Changing a nanobody at its interface with a DUF6514 protein

The binder covers a patch of a DUF6514 family protein from Dysosmobacter where strands, loops and a helix meet. Leucines and a methionine make this surface partly greasy, with charged side chains and exposed backbone alongside. The binder is a nanobody, whose three variable loops are called CDR1, CDR2 and CDR3.

Target sequence: MEKSLAGIAWCKGNPVHYYLLTEELENELKLYGVSVSYLGETAQTRGLTLSYQGAMRLLDLLRRGTVTPVTACDVVMDWLLDQD

Starting nanobody: QVQLQESGGGLVQAGGSLRLSCAASGRTFSINVIGWFRQAPGKEREFVATILRYSGDTYYTDSVKGRFTISRDNAKNTVYLQMNSLKPDDTAVYYCAARALGTTSRPYSGGYDYWGQGTQVTVSS

In silico complex, binder last:
Amino acid sequence: MEKSLAGIAWCKGNPVHYYLLTEELENELKLYGVSVSYLGETAQTRGLTLSYQGAMRLLDLLRRGTVTPVTACDVVMDWLLDQD
Amino acid sequence: QVQLQESGGGLVQAGGSLRLSCAASGRTFSINVIGWFRQAPGKEREFVATILRYSGDTYYTDSVKGRFTISRDNAKNTVYLQMNSLKPDDTAVYYCAARALGTTSRPYSGGYDYWGQGTQVTVSS
């Protein structure tokens, strides 16, 4: 699994880092997820989508909202449920 | 904490159809990626098809494209594999497998976390 920095926001003078998670399943299928880090805490959700562009849009939404690890999983799950 | 149970296997003549079911129970909310695998006697397990439960996106191995369809019924926590135009080479034990949405507390393996016990599909010529 690869982790690449996709964005930074600032919360109370400290950076929040937003990462793209990339993993390859059998048969070269790529799955994308997200990770949010702030003040030593990390929340991540793997295997969200097959869409690179979808994952990057989610990361931008997280960054623009300055989403921190405490609420990140709820925001990601709302996004995931909206995909249907 | 998730249990998978396959059903729908059996004996069918070449050209026929079968529909496999994979019923999930337990903490299924965390399950997004569900797939079908198969293993013929003396061969390694191979990937067949995958569906993402929440988006409905699908992916198939080349040998089943156009013949097999994976689908979901999220209200029943069930995934289906409709197998049409069956060939003797499709004979195998079919396994349902599921992958939980990850957390920082779980080591990532790149594979599936939960497996069913399998259902036999036999295609006679």
């Amino acid at each position: 699994m690869e982790k690449s920095l996709a964005g930074i926001a600032w919360c109370k003078g400290n950076p929040v880092h937003y990462y793209l998670l990339t993993e390859e399943l059998e048969n070269e299928l790529k799955l994308y997820g997200v990770s949010v880090s702030y003040l030593g805490e990390t929340a991540q959700t793997r295997g969200l989508t097959l869409s690179y562009q979808g994952a990057m849009r989610l990361l931008d939404l997280l960054r623009r909202g300055t989403v921190t690890p405490v609420t990140a999983c709820d925001v990601v799950m709302d996004w995931l449920l909206d995909q249907d | 904490q998730v249990q998978l149970q396959e059903s729908g296997g059996g004996l069918v003549q070449a050209g026929g159809s079968l529909r496999l079911s994979c019923a999930a129970s337990g903490r299924t909310f965390s399950i997004n990626v569900i797939g079908w695998f198969r293993q013929a006697p003396g061969k390694e397990r191979e990937f067949v098809a995958t569906i993402l439960r929440y988006s409905g996106d699908t992916y198939y191995t080349d040998s089943v494209k156009g013949r097999f369809t994976i689908s979901r019924d999220n209200a029943k926590n069930t995934v289906y594999l409709q197998m049409n135009s069956l060939k003797p080479d499709d004979t195998a034990v079919y396994y349902c497998a599921a992958r939980a949405l990850g957390t920082t507390s779980r080591p990532y393996s790149g594979g599936y976390d939960y497996w069913g016990q399998g259902t036999q599909v036999t295609v006679s010529s």

All structures here, and all verdicts on binding, are computed rather than measured. Numbering runs sequentially along each chain instead of following an antibody scheme. Residues belong to the binder unless marked as the target's. Each design is made from and compared with the running best, initially the starting nanobody.

Does L101N/G102N weaken or strengthen association with the target? Prediction: weakens it. In CDR3, L101 packs against target T45, M77 and L80, while G102 only grazes the strand nearby. The variant has no reliable modelled pose. A polar amide probably suits that greasy patch less than leucine does, though either change could contribute.

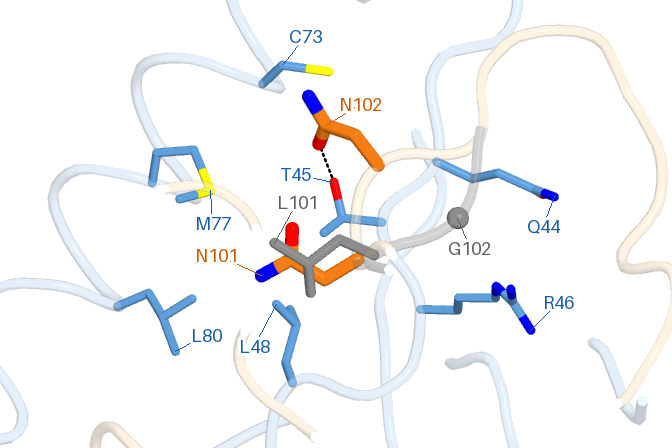
L101N/G102N near target R46, M77 and L80, with old side chains gray, new ones orange and target residues blue. The close-ups each come from a single predicted structure, whose polar contacts are dashed; the discussion ignores those that don't recur across predictions.

Does Y54M/Y59F hold on to the target more tightly? Prediction: seemingly not; its grip loosens greatly. In CDR2, Y54 rests on target helix residues L80 and L81, and Y59 on target L29. No convincing pose remains. Both replacements are hydrophobic, so greasiness alone appears insufficient; ring shape or a hydroxyl may matter.

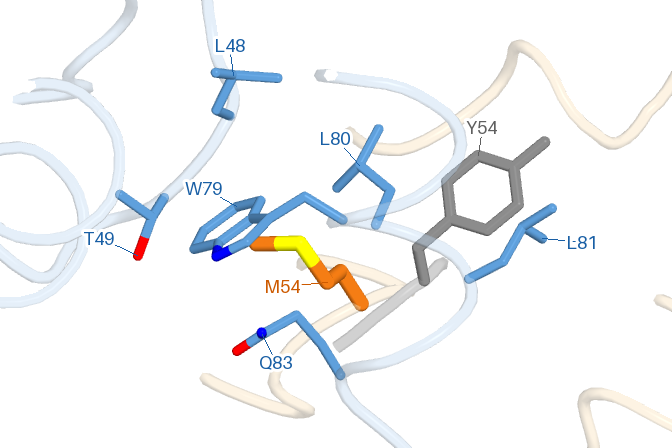
Y54M beside target L80 and L81.

Up, down or flat: how does G102D/G111D affect binding? Prediction: up. In CDR3, D102 only brushes target Q44, but D111 makes a backbone hydrogen bond to target R46 where glycine had no steady contact. A100 gains one too, and Y54 reaches target M77. Added negative charge plausibly suits the arginine's surroundings. This becomes the running best.

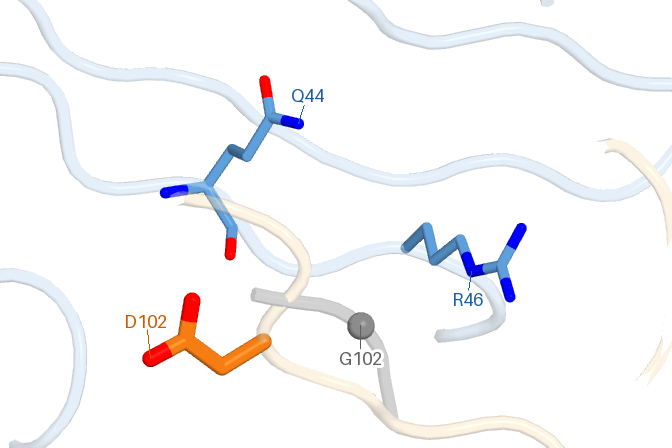
G102D with target Q44 and R46.

Does S55L/T103Y improve complementarity at the interface? Prediction: no, binding worsens. L55 gives CDR2 new packing on target T49, W79, L80 and Q83. In CDR3, Y103 trades threonine's hydrogen bond to target Q44 for packing on target T45 and C73. D102 gains a salt bridge to target R46, but A100 loses its bond there and V33 and R99 lose packing, which may outweigh the gains.

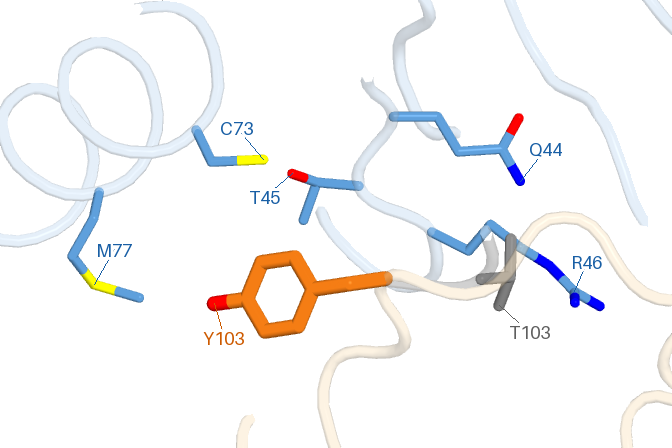
T103Y among target Q44, T45 and C73.

Characterise the effect of F29K/Y54R/L101H on binding. Prediction: strongly unfavourable. F29 in CDR1 skims target M77, Y54 lies along the same helix, and L101 shares a backbone hydrogen bond with target R46. The variant cannot be placed with confidence. Charged and polar groups are probably poor partners for the helix's hydrophobic face.

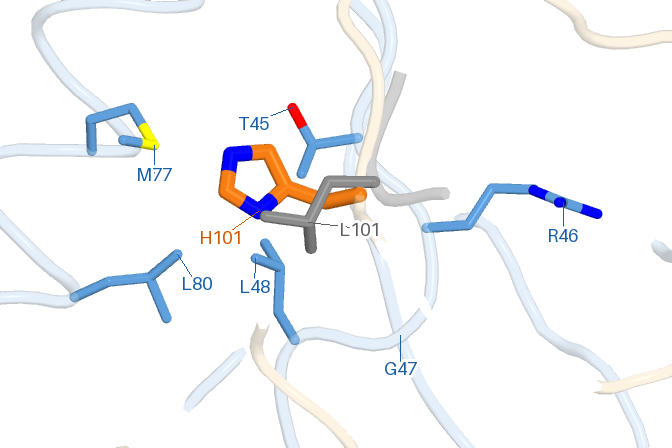
L101H near target R46, M77 and L80.

Sort F29L/V33N/D57E/Y59T into a bin: stronger binder, weaker binder or no change. Prediction: much weaker binder, with no dependable pose. F29 and D57 have only marginal contact, whereas V33 in CDR1 packs on target L31 and G47, and Y59 on target N27 and L29. Making the valine polar and shrinking the tyrosine are plausible causes.

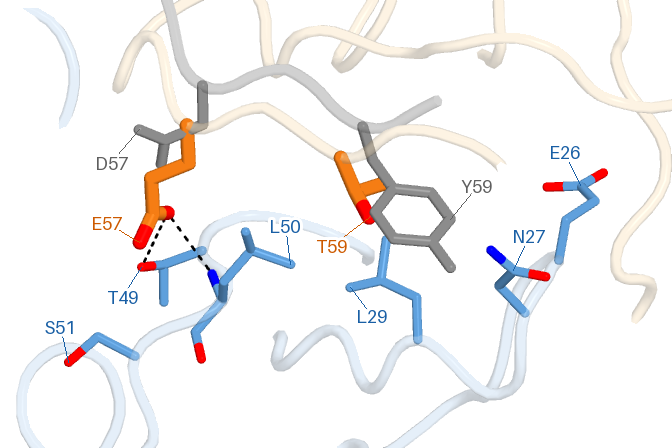
Y59T and D57E near target N27, L29 and L50.

Does D57S/R99L/D113W weaken or strengthen the association? Prediction: weakens it sharply. D57 merely grazes target L50, but in CDR3, R99 forms a salt bridge with target E23 and D113 forms one with target R46. Neither replacement can keep that pairing, which may be why no credible pose emerges.

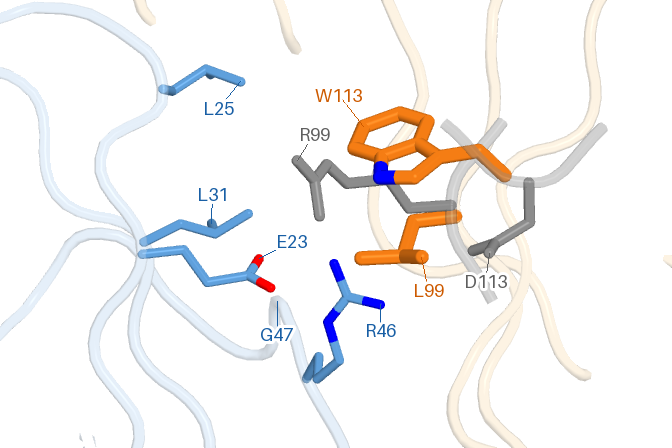
R99L and D113W with target E23, L25 and R46.

Does L52M/D57S/D102S/G110Y grip the target more tightly? Prediction: seemingly not; its hold is far looser. L52 in CDR2 packs on target T49 and L50, while the other positions make only glancing contact. Tyrosine might crowd target R46 where G110 fits, but without a trustworthy pose the cause stays open.

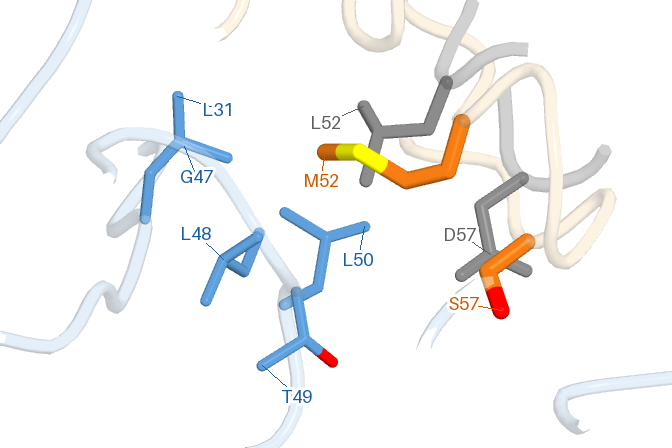
L52M and D57S near target T49 and L50.

Up, down or flat: what does F29L/V33F/L52Y/Y59R do to binding? Prediction: far down, with no settled pose. Large rings replace V33 and L52, which fit against target L31 and the target's 47–50 loop, and a charge replaces the Y59 ring on target L29. Crowding and lost packing are both possible.

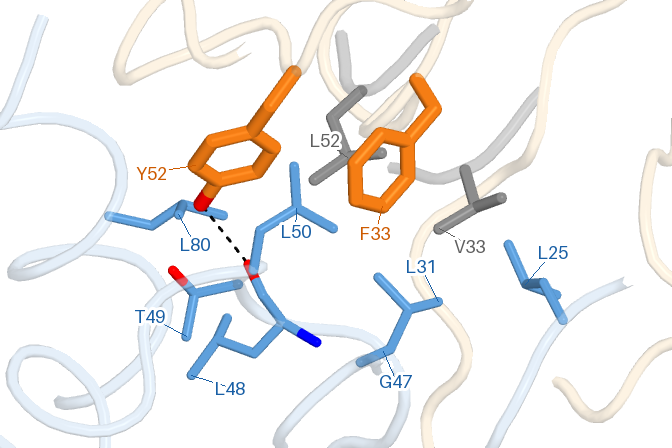
L52Y and V33F near target L31, T49 and L50.

Does L101P/T104S improve complementarity? Prediction: no, binding worsens greatly. P101 packs on target L48, but proline has no backbone NH, and this position's hydrogen bond with target R46 disappears, turning up at D102 instead. S104, also in CDR3, still bonds to target Q44. V33 and L52 lose packing, suggesting that the disturbance spreads beyond the loop.

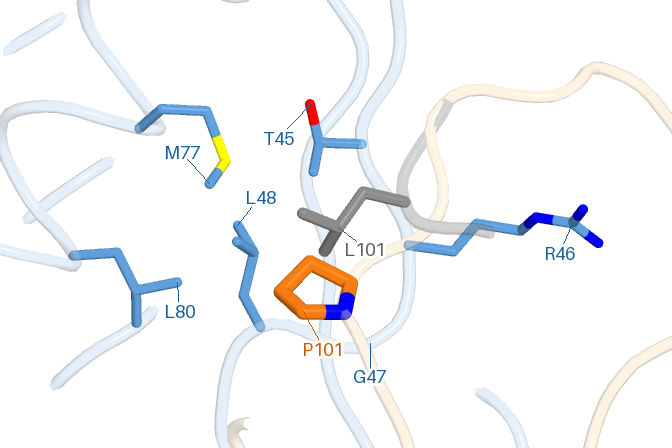
L101P beside target R46 and L48.

Characterise the effect of R99L/L101I/T104S/D113W on binding. Prediction: neutral, about unaltered. The pose shifts. L99 packs on target L31 and G47, I101 on target L48 and M77, and W113 on target L25, while S104 only brushes target Q44. New hydrophobic contact seems to offset the lost salt bridges, so those are not indispensable. The running best stays.

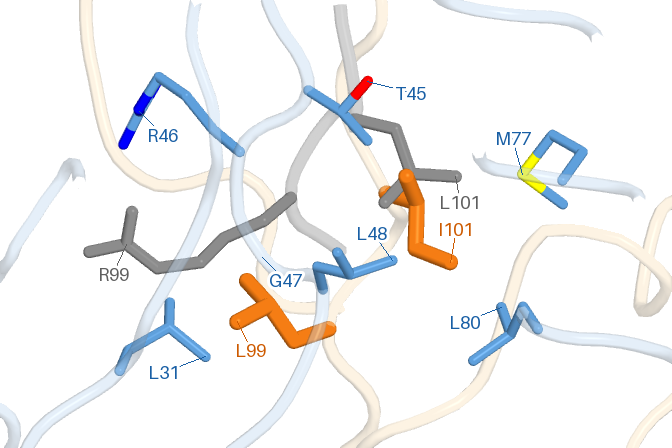
L101I and R99L with target L31, L48 and M77.

Is F29L/L52R a stronger binder, a weaker binder or no change? Prediction: a much weaker binder. F29's light touch on target M77 and L52's packing on target T49 and L50 give way to no reliable pose. A long, positive arginine may fit this loop badly, although F29L cannot be excluded.

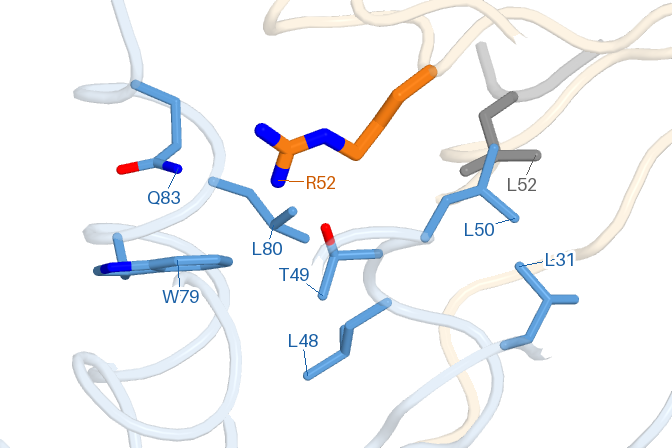
L52R near target T49 and L50.

Does R99L/A100P weaken or strengthen the association? Prediction: weakens it severely, leaving no convincing pose. R99L removes the bridge to target E23, a loss tolerated in other company. A100 makes a backbone hydrogen bond to target R46, and proline could disrupt it by stiffening CDR3 and removing an NH.

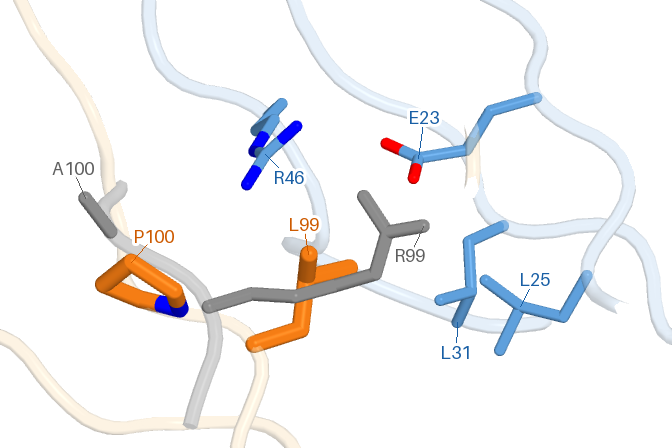
R99L/A100P near target E23 and R46.

Does I34M/L52E/T103Y/T104S hold the target more tightly? Prediction: seemingly yes. E52 keeps leucine's packing and adds hydrogen bonds to target T49 and the backbone of target L50, so this loop appears to welcome a hydrogen-bond acceptor. Y103 packs on target T45 and C73, and S104 bonds to target R46 as well as Q44. Position 34 in CDR1 has no steady contact before or after. The changes share the credit and carry forward in the new running best.

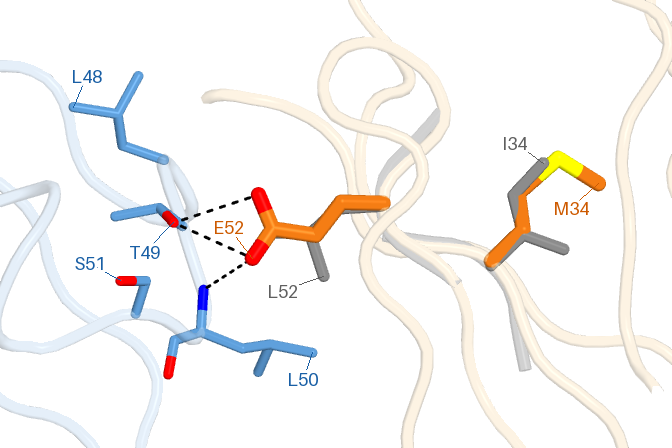
L52E and I34M near target T49 and L50, with the old binder laid onto the new pose.

Up, down or flat: how does V33L/L101P affect binding? Prediction: down. L33 packs on target L50, as valine now does. L101 spans target T45, L48 and L80, but proline retains only the L48 contact, and F29 comes off the target helix. The shorter reach of proline is a likely cost.

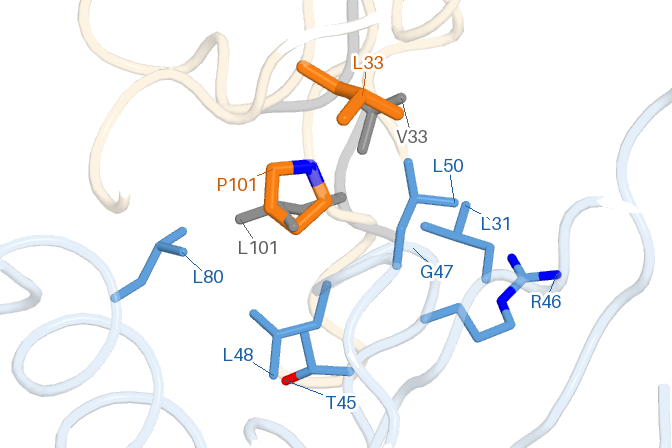
L101P and V33L with target L48, L50 and L80.

Does V33L/A100G/D113W improve complementarity? Prediction: no, binding worsens. Position 33 moves from target L50 to L31, and W113 finds target L25 where aspartate now has no steady partner. Like alanine, G100 only skims target R46. F29 and N32 lose their packing on the target helix, perhaps costing more than the tryptophan adds.

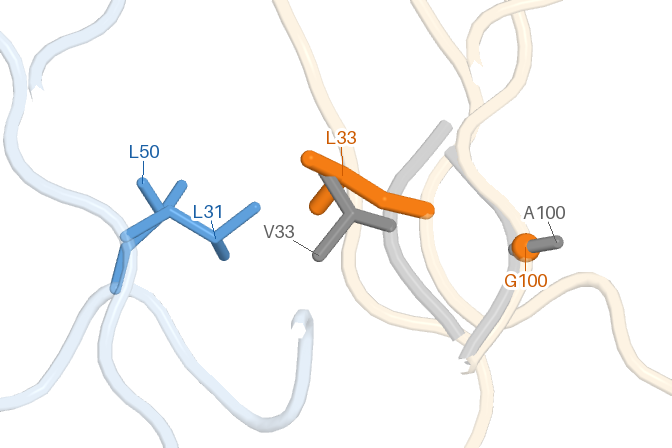
V33L and A100G near target L31 and L50.

Characterise the effect of A100G/L101P on binding. Prediction: strongly unfavourable. Position 100 loses its light contact with target R46 and G47, and P101 only grazes the patch that leucine fills. V33, R99 and S104 also lose contacts. A flexible glycine beside a rigid proline probably reshapes this part of CDR3.

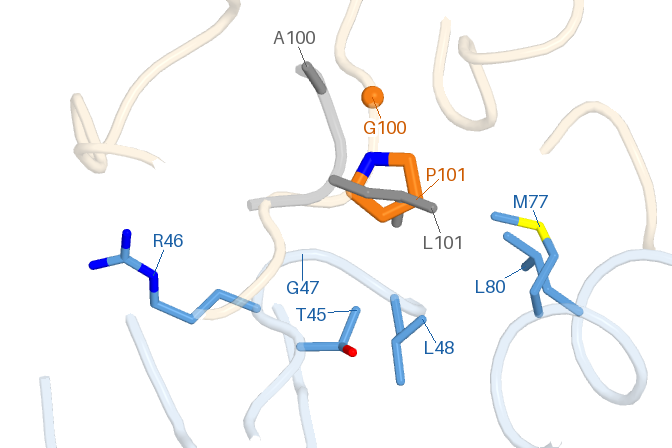
L101P and A100G near target R46, L48 and L80.

Sort R99L/D102S/Y108R into a bin: stronger, weaker or no change. Prediction: stronger binder. L99 packs on target L25 and L31, while R108, replacing a CDR3 tyrosine with little contact, takes over the bridge to target E23 despite lying near the positive target R46. S102 keeps the backbone bond with that arginine but loses the salt bridge. Relocating the positive charge may free position 99 to match its greasy neighbours. This is the new running best.

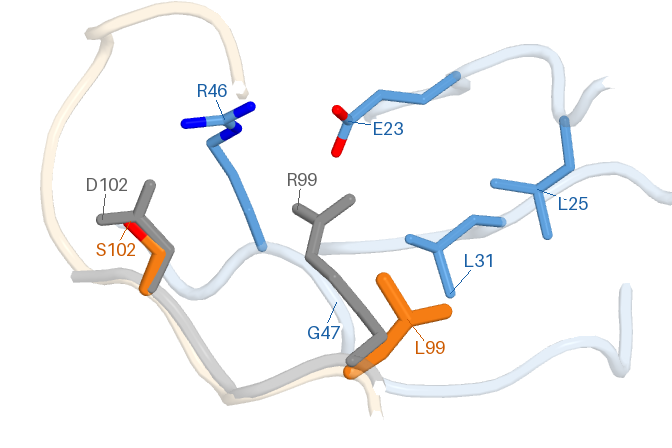
R99L and D102S with target L25, L31 and R46.

Does V33L/S102D weaken or strengthen the association? Prediction: strengthens it. L33 keeps valine's packing on target L50, and D102 restores packing and a salt bridge with target R46. Y54 gains contact with target D84, though L101 loses some packing. The bridge is the likelier explanation, since V33L also appears in designs predicted to be weaker, but neither change is isolated. Both carry forward.

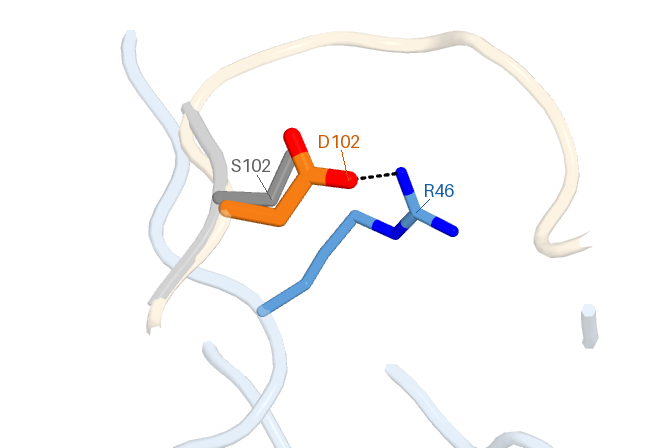
S102D beside target R46.

That design is the best overall. It carries V33L/I34M/L52E/R99L/G102D/T103Y/T104S/Y108R/G111D, has a confidently modelled interface, and is predicted to bind far better than the start.

Final nanobody: QVQLQESGGGLVQAGGSLRLSCAASGRTFSINLMGWFRQAPGKEREFVATIERYSGDTYYTDSVKGRFTISRDNAKNTVYLQMNSLKPDDTAVYYCAALALDYSSRPRSGDYDYWGQGTQVTVSS

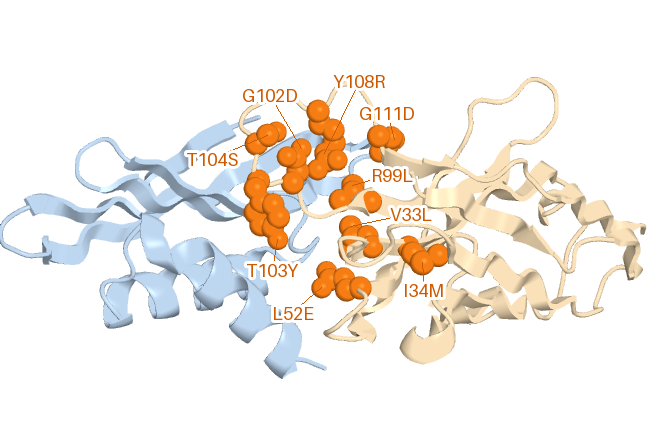
The final complex, with the target pale blue, the binder pale orange and side chains that differ from the start as orange spheres.

The predictions favour a CDR3 that follows the target's backbone from Q44 to R46, with aspartate at 102 pairing with that arginine and serine at 104 adding hydrogen bonds. Around it, they favour leucine at 101 against target L48 and L80, tyrosine at 103 against target T45 and C73, and leucine at 99 on target L25 and L31, with arginine at 108 meeting target E23. D111 ends up against target L25 and E26.

In the other loops, they favour an aliphatic side chain at 33, glutamate at 52 for target T49 and L50, and the original tyrosines at 54 and 59 on the target's leucines. Framework R45 and R72 add salt bridges to target E26 and D84.

They disfavour proline at 100 or 101, polar residues at 101, arginine or a large ring at 52, and replacing F29, Y54 or Y59. Because the changes come in groups, these preferences are inferences, and they depend on context: R99L appears in predicted losses, a draw and a gain.